Client: What is the target, and where is the site?

Consultant: It is ribosome hibernation promotion factor, which helps bacteria store idle ribosomes. The site consists mainly of beta strands and their adjoining loops.

Client: The target sequence is: MSVRVSGKHMEIGDSFRVRIGEQIEQAVTKYFDGGYSSQVTVEKSGSRFSADCKLHLDTGVVLQANGQANEPQSAFDAASERIEKRLRRYKRKLKDHHNGNGQNSTEVAYRVMDSVPFEDEEVPDDYAPTIVAETTKQLRTMSVANAVMALDMTDEPVLMFRSPGKDDLNIVYRRNDGNIGWIDAANIKA

The starting design, a 65-residue helical minibinder, is: MSAEEVIDILWALTNEAEARIRRRFGDLGFQLFSRQFYLSMKRVERGEDPDRVLRAFQAVLARYQ

In silico complex, binder last:
């Protein structure tokens, strides 16, 4: 079963469980052709209810939304509507990848390394970080303006891209002060 | 353990680790881990030995310390 339903401080009836599963399935298949796994938790807190919908797509993308109401079905409906909105945004993102600058992108290696093992100031001379995950990322060609907009649409802190008509690399990132930093590699030549 | 018990454990482990993995490896790092979670879920659903899938998943999770 692709959707698991849990109650917290309440019981989930069989009809409500089936309805949740069907509604999540309908929302996902409307916007996404792949597989998924979902967990829905409905919690009672006094006279209020909350529903948390978490959705793991087969791409590894995770979508989450919450809803609150005075009745459990209404709390789920609110969460489900927000999940569907995020699925629609995700579908639009996929279209941009395939229809926009997809032909102007390159796959690059993406590796995740463990953190430095020491808390103190010193790292061993022969330290070599361990690769803990490996896949690919799309290195897209886009303007800096489009890169800033793309960065704003994700929770990732950084986006690397190439300038149109140039083969230089650029990085934009979210600063702690809320502004966007731009590392312009056009002048890297010695 | 039963398939259902392992599926519940896979969810619990993933949910408990999400904030740490996002903090240490970024959202893309969690996306990579989340794909491994999805694949583990499907292996159990297809009838693979749940205990074996859980052990393999725990080994993957350990790499995201």
């Amino acid at each position: 079963m692709s959707v698991r339903v849990s109650g917290k401080h309440m019981e989930i009836g069989d009809s409500f469980r089936v309805r949740i599963g069907e509604q999540i399935e309908q929302a996902v298949t409307k916007y996404f052709d792949g597989g998924y796994s979902s967990q829905v938790t409905v919690e009672k807190s006094g006279s209020r209810f909350s529903a948390d919908c978490k959705l793991h797509l087969d791409t590894g993308v995770v979508l989450q939304a919450n809803g609150q109401a005075n009745e459990p079905q209404s709390a789920f409906d609110a969460a489900s509507e927000r999940i569907e909105k995020r699925l629609r945004r995700y579908k639009r993102k996929l279209k941009d990848h395939h229809n926009g600058n997809g032909q102007n992108s390159t796959e690059v290696a993406y590796r995740v390394m463990d953190s430095v093992p020491f808390e103190d100031e010193e790292v061993p001379d022969d330290y070599a970080p361990t690769i803990v995950a490996e896949t690919t990322k799309q290195l897209r060609t886009m303007s800096v303006a489009n890169a800033v907009m793309a960065l704003d649409m994700t929770d990732e802190p950084v986006l690397m891209f190439r300038s149109p008509g140039k083969d230089d690399l650029n990085i934009v990132y979210r600063r702690n002060d809320g502004n966007i930093g731009w590392i312009d590699a056009a002048n890297i030549k010695a | 353990m039963s398939a259902e018990e392992v599926i519940d454990i896979l969810w619990a482990l993933t949910n408990e680790a999400e904030a740490r993995i996002r903090r240490r490896f970024g959202d893309l790092g969690f996306q990579l881990f989340s794909r491994q979670f999805y694949l583990s879920m499907k292996r159990v659903e297809r009838g693979e030995d749940p205990d074996r899938v859980l052990r393999a998943f725990q080994a993957v999770l350990a790499r995201y310390q």

How do they meet?

Consultant: All structures and binding effects here are computed, and none is measured. Binder helix 1 reaches target Arg4, Gln39 and Lys54, helix 2 lies along target Asp58 to Val62, and both meet His56.

Client: Taking that design as the baseline, what do the binder mutations E18W and E45L do?

Consultant: The modelled interface deteriorates sharply, with no reliable placement of the binder. Binder Glu18 pairs with target Lys54, a salt bridge tryptophan cannot make, while Glu45 only grazes target Met1. Losing that bridge may be responsible, though the mutations are not separated.

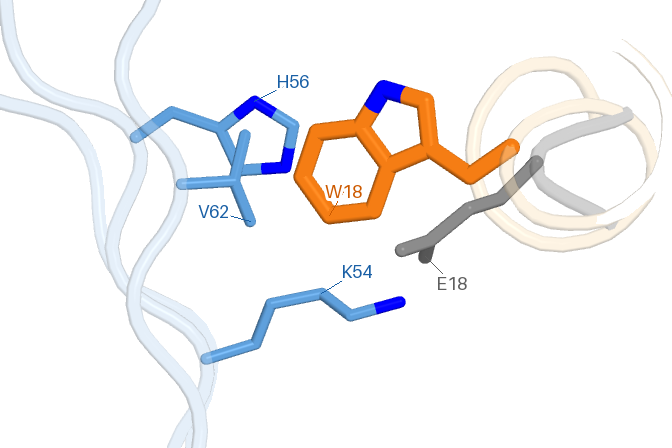
E18W near target Lys54, His56 and Val62, with the old side chain gray, the new one orange and target residues blue. Only one of the repeated predictions is pictured each time, with dashes for its possible hydrogen bonds; the text counts only contacts that most of the models share.

Client: What about Y38F with E45V?

Consultant: Again the modelled interface deteriorates greatly. Binder Phe38 keeps tyrosine's contacts with target Gly35, Tyr36 and Asp58, and Val45 still skims Met1. Binder Lys42 loses its hydrogen bond to the target Tyr36 backbone, which may contribute.

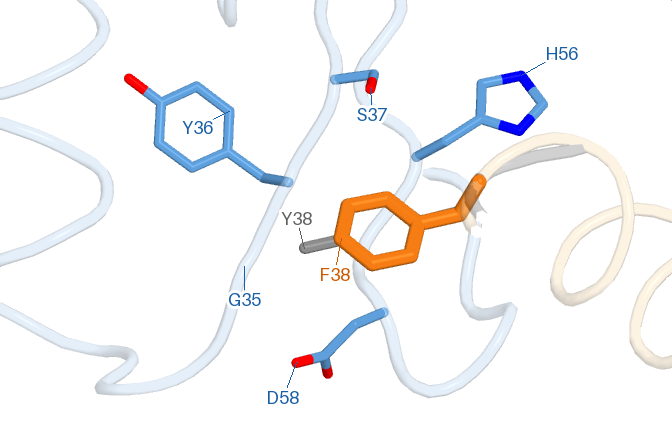
Y38F beside target Gly35, Tyr36 and Asp58.

Client: And G26M with D27A?

Consultant: The modelled interface deteriorates severely, leaving the binding position uncertain. Alanine removes an unfavorable charge, since binder Asp27 sits near target Asp155. However, binder Gly26, which has no lasting target contact, lies in a loop that may need its flexibility.

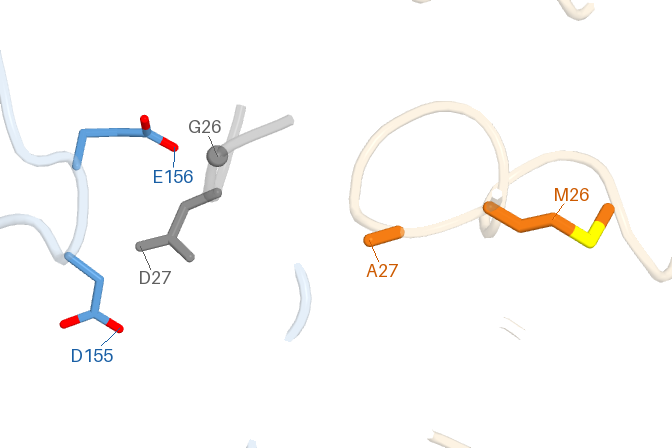
G26M and D27A near target Asp155 and Glu156.

Client: How does a mutant with E4S, L28A and K42P fare?

Consultant: Its modelled interface deteriorates badly, and the binder moves. Binder position 4 brushes target Arg4 before and after, and position 28 stays out of contact. Pro42 gives up lysine's bond to the target Tyr36 backbone and could also distort helix 2.

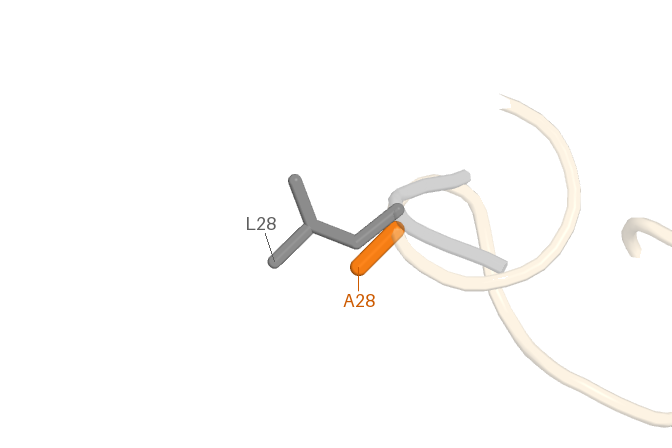
L28A, with no target residue close enough to draw.

Client: Suppose we combine N15E, Q31R and Y38L?

Consultant: The modelled interface deteriorates by a wide margin. Binder Glu15 trades asparagine's hydrogen bonds to target Gln39 and Lys54 for a Lys54 salt bridge, while binder Glu18 loses its own, suggesting competition. As the binder resettles, Arg31 leaves target Gly60 and Val61 for Thr59, and Leu38 exchanges target Gly35 for Ser37.

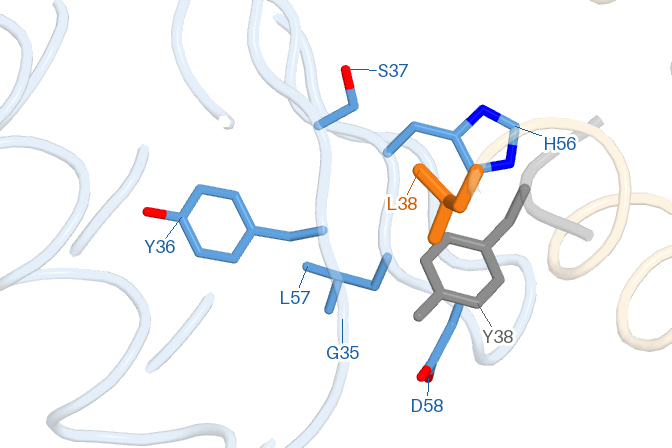
Y38L among target Gly35, Tyr36, Ser37 and Asp58.

Client: What happens with W11Y, Y38L and R63Q?

Consultant: A large deterioration of the modelled interface follows, with no trustworthy arrangement. Binder Trp11 spans target Ser37, Ser38, Gln39 and His56, which a smaller ring may cover poorly. Binder Arg63 makes no regular contact, but Tyr38 does, so the cause is unresolved.

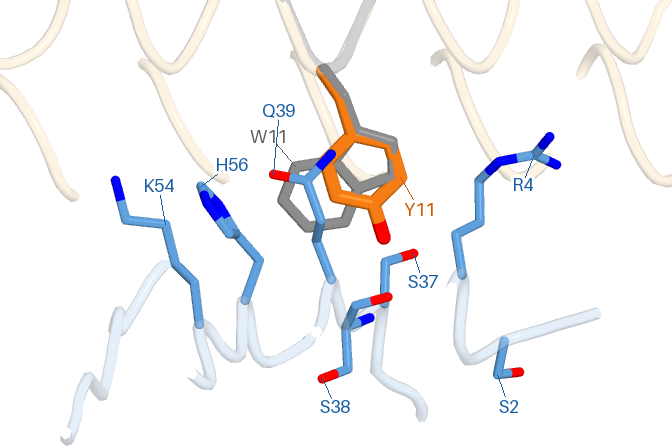
W11Y facing target Ser37, Ser38, Gln39 and His56.

Client: And D8H with Y38I?

Consultant: The modelled interface deteriorates. Binder His8, lacking aspartate's negative charge, drops the salt bridge to target Arg4. Ile38 retains tyrosine's neighbors and adds target Ser37, but the binder shifts, breaking its Asn15 bond to target Gln39 and its Glu18 bridge to Lys54.

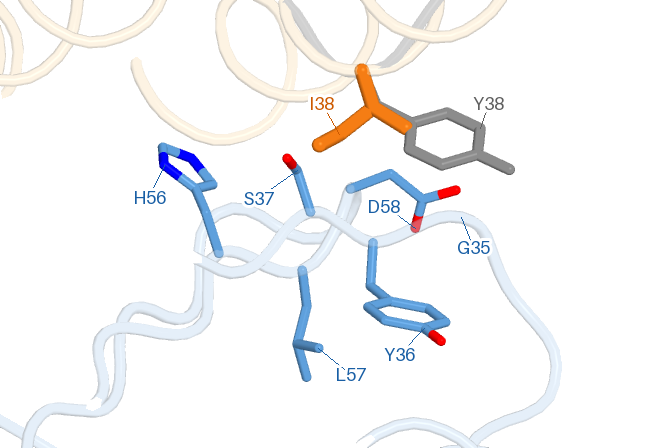
Y38I beside target Gly35, Tyr36, Ser37 and Asp58.

Client: How about D8Q, Y38L and R63Q?

Consultant: Here the modelled interface deteriorates steeply, and the new contacts cannot be read with confidence. Neutral glutamine cannot replace the salt bridge from binder Asp8 to target Arg4, although the accompanying mutations may matter too.

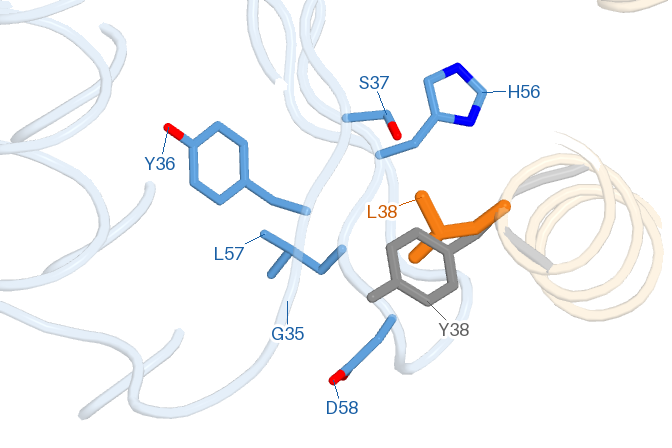
Y38L near target Gly35, Tyr36 and Asp58.

Client: What do R22M, Y38K and R63F give?

Consultant: A modelled interface that deteriorates heavily, without a dependable binding position. In the baseline, binder Arg22 hardly reaches target Val62 and Arg63 has no partner. Lys38 might be expected to suit target Asp58, so the contacts offer no clear explanation.

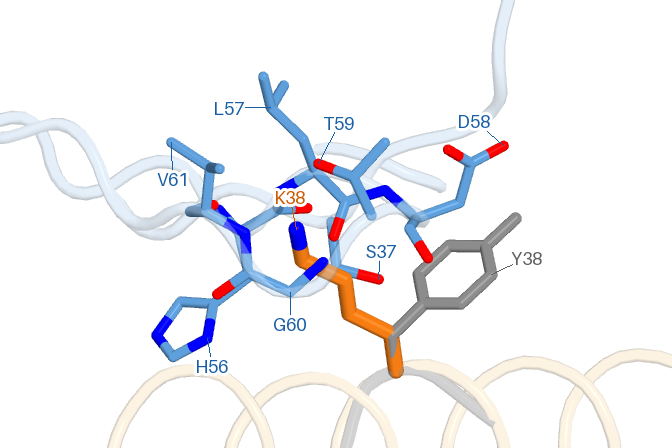
Y38K near target His56, Asp58 and Thr59.

Client: And R35Y with Y38F?

Consultant: The modelled interface deteriorates as the binder repositions. Binder Tyr35 rests against target Asp58, where arginine only skirts Asp58 and Gly60, and Phe38 keeps tyrosine's partners. Removing a positive charge near Asp58 could be a cost.

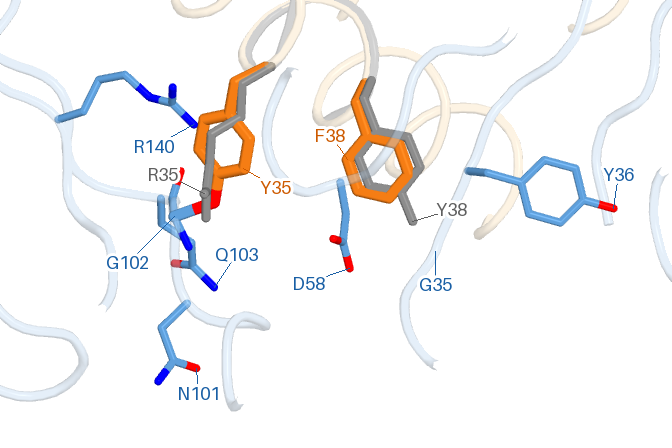
R35Y and Y38F near target Gly35, Tyr36 and Asp58.

Client: What about L32D, Q36R and K42R?

Consultant: The modelled interface improves, and this mutant becomes the baseline. The binder adjusts, and two of its previously unengaged positions find partners: Asp32 hydrogen-bonds to the target Gln138 backbone, while Arg36 bonds to target Thr136 and pairs with Glu107. Binder Arg42 keeps the target Tyr36 backbone bond and adds one to Ser37, as its branched tip allows. Any of the three could contribute.

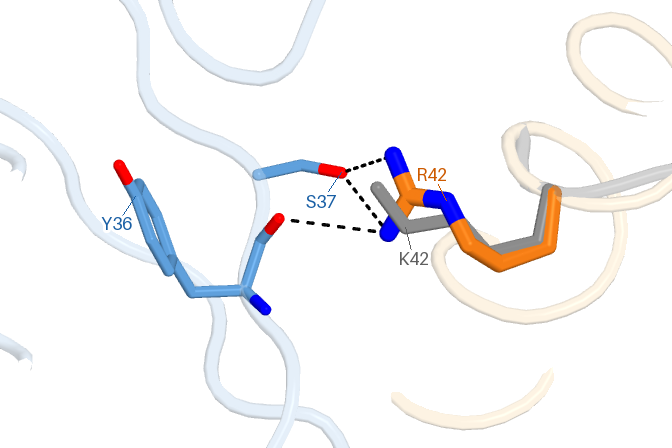
K42R beside target Tyr36 and Ser37.

Client: On that baseline, what do Y38S and S40A do?

Consultant: The modelled interface improves again, so both carry forward. Binder Ser38 gives up target Gly35 and Tyr36 but still touches Asp58, and position 40 remains out of contact. Binder Arg42 now lies against target Asp58 and forms a salt bridge with it, perhaps using space the ring vacates. The earlier mutants at position 38 all have larger side chains there and lack Arg42.

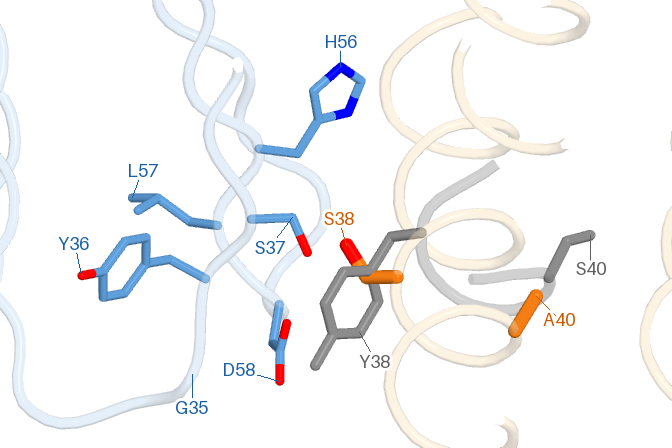
Y38S and S40A, with target Gly35, Tyr36 and Asp58.

Client: And F25M with M41E?

Consultant: This time the modelled interface deteriorates drastically. Binder Met25 loses phenylalanine's contacts with target Tyr110 and Thr135, plus a backbone bond to Lys137. Binder Glu41 hydrogen-bonds to target Ser37, which methionine only brushes, but the binder moves and its Phe30 leaves target His56. The lost aromatic packing may outweigh the new bond.

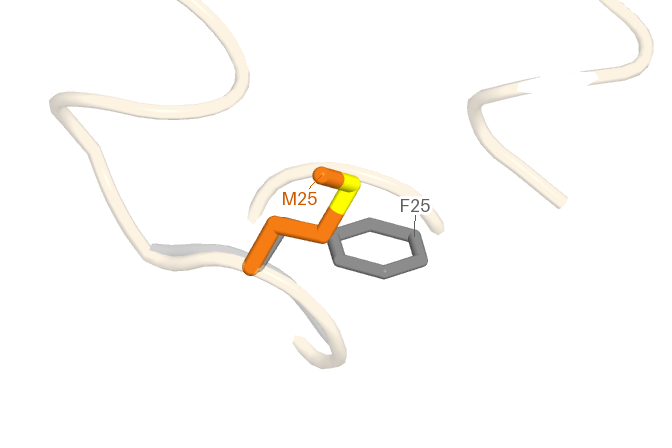
F25M, with no target residue near enough to show.

Client: How do T14E, E18D and D32P fare?

Consultant: They make the modelled interface deteriorate. Binder Glu14 pairs with target Lys54 and bonds to His56, which threonine scarcely reaches, and Asp18 preserves the Lys54 bridge. Pro32 loses aspartate's now faint contacts with target Gln138 and Arg140, and the binder shifts. Proline may strain helix 2, masking any benefit.

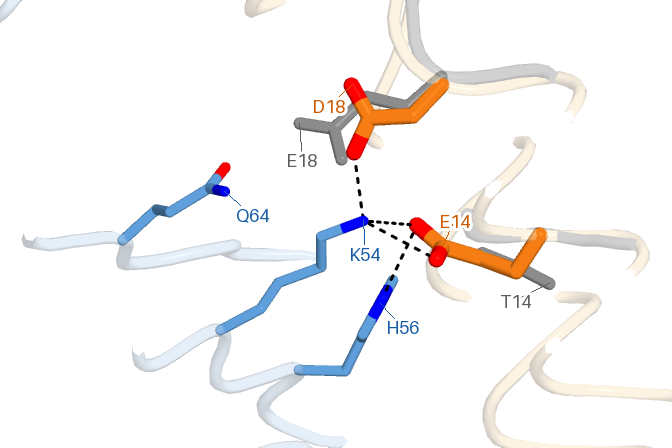
T14E and E18D near target Lys54 and His56.

Client: What about S2N, E4D and Q31S?

Consultant: The modelled interface improves, giving a new baseline. Binder position 2 stays free, while Asp4 forms a salt bridge with target Arg4 that glutamate lacks in the preceding baseline. Binder Ser31 replaces glutamine's packing against target Gly60 and Val61 with a Gly60 backbone hydrogen bond, as binder Ser34 loses its own. Binder Trp11 also leaves target Arg4. The new salt bridge plausibly helps, but it is not isolated.

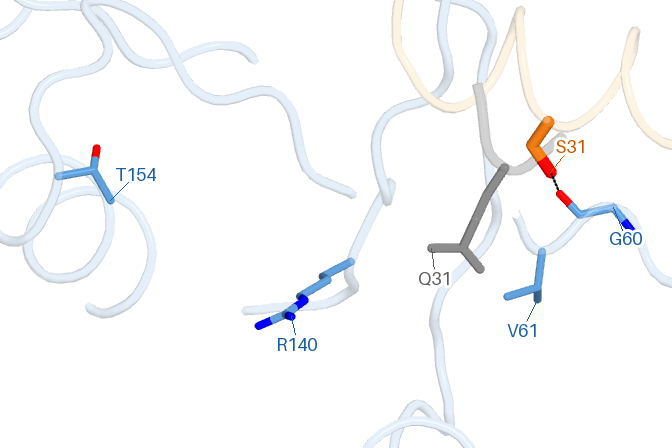
Q31S beside target Gly60 and Val61.

Client: Which design is best overall?

Consultant: That one, carrying S2N, E4D, Q31S, L32D, Q36R, Y38S, S40A and K42R. Its modelled interface is confident and greatly improved over the start, although binder Asp32 and Arg36 no longer hold steady contacts. Its sequence is: MNADEVIDILWALTNEAEARIRRRFGDLGFSDFSRRFSLAMRRVERGEDPDRVLRAFQAVLARYQ

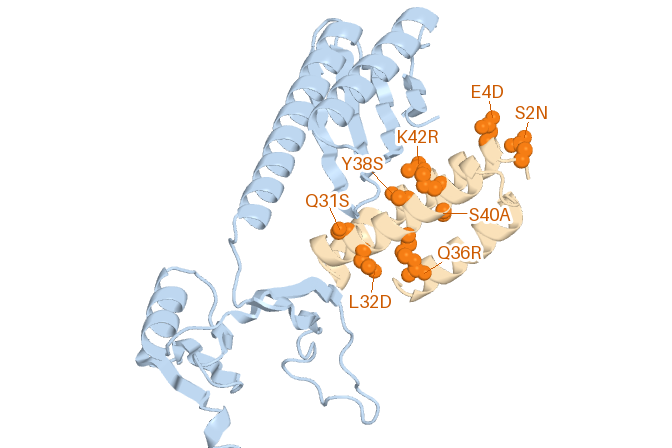
The final complex, with the target pale blue, the binder pale orange and mutated side chains as orange spheres.

Client: So what does this target want from a binder?

Consultant: The predictions favor an aromatic center, with binder Trp11, Phe30 and Phe37 around target His56, flanked by complementary charges. Acidic binder residues at 4 and 8 meet target Arg4, one at 18 meets Lys54, and Arg42 reaches Asp58 and the Tyr36 backbone. Compact polar side chains suit binder positions 15, 31 and 34, bonding to target Gln39, Gly60 and His56 respectively, and serine suits 38 alongside Arg42.

Since every mutant combines changes, the cautions are inferences. The predictions argue against neutralizing binder Asp8 or Glu18, replacing Trp11, Phe25 or the loop's Gly26, and putting proline in helix 2.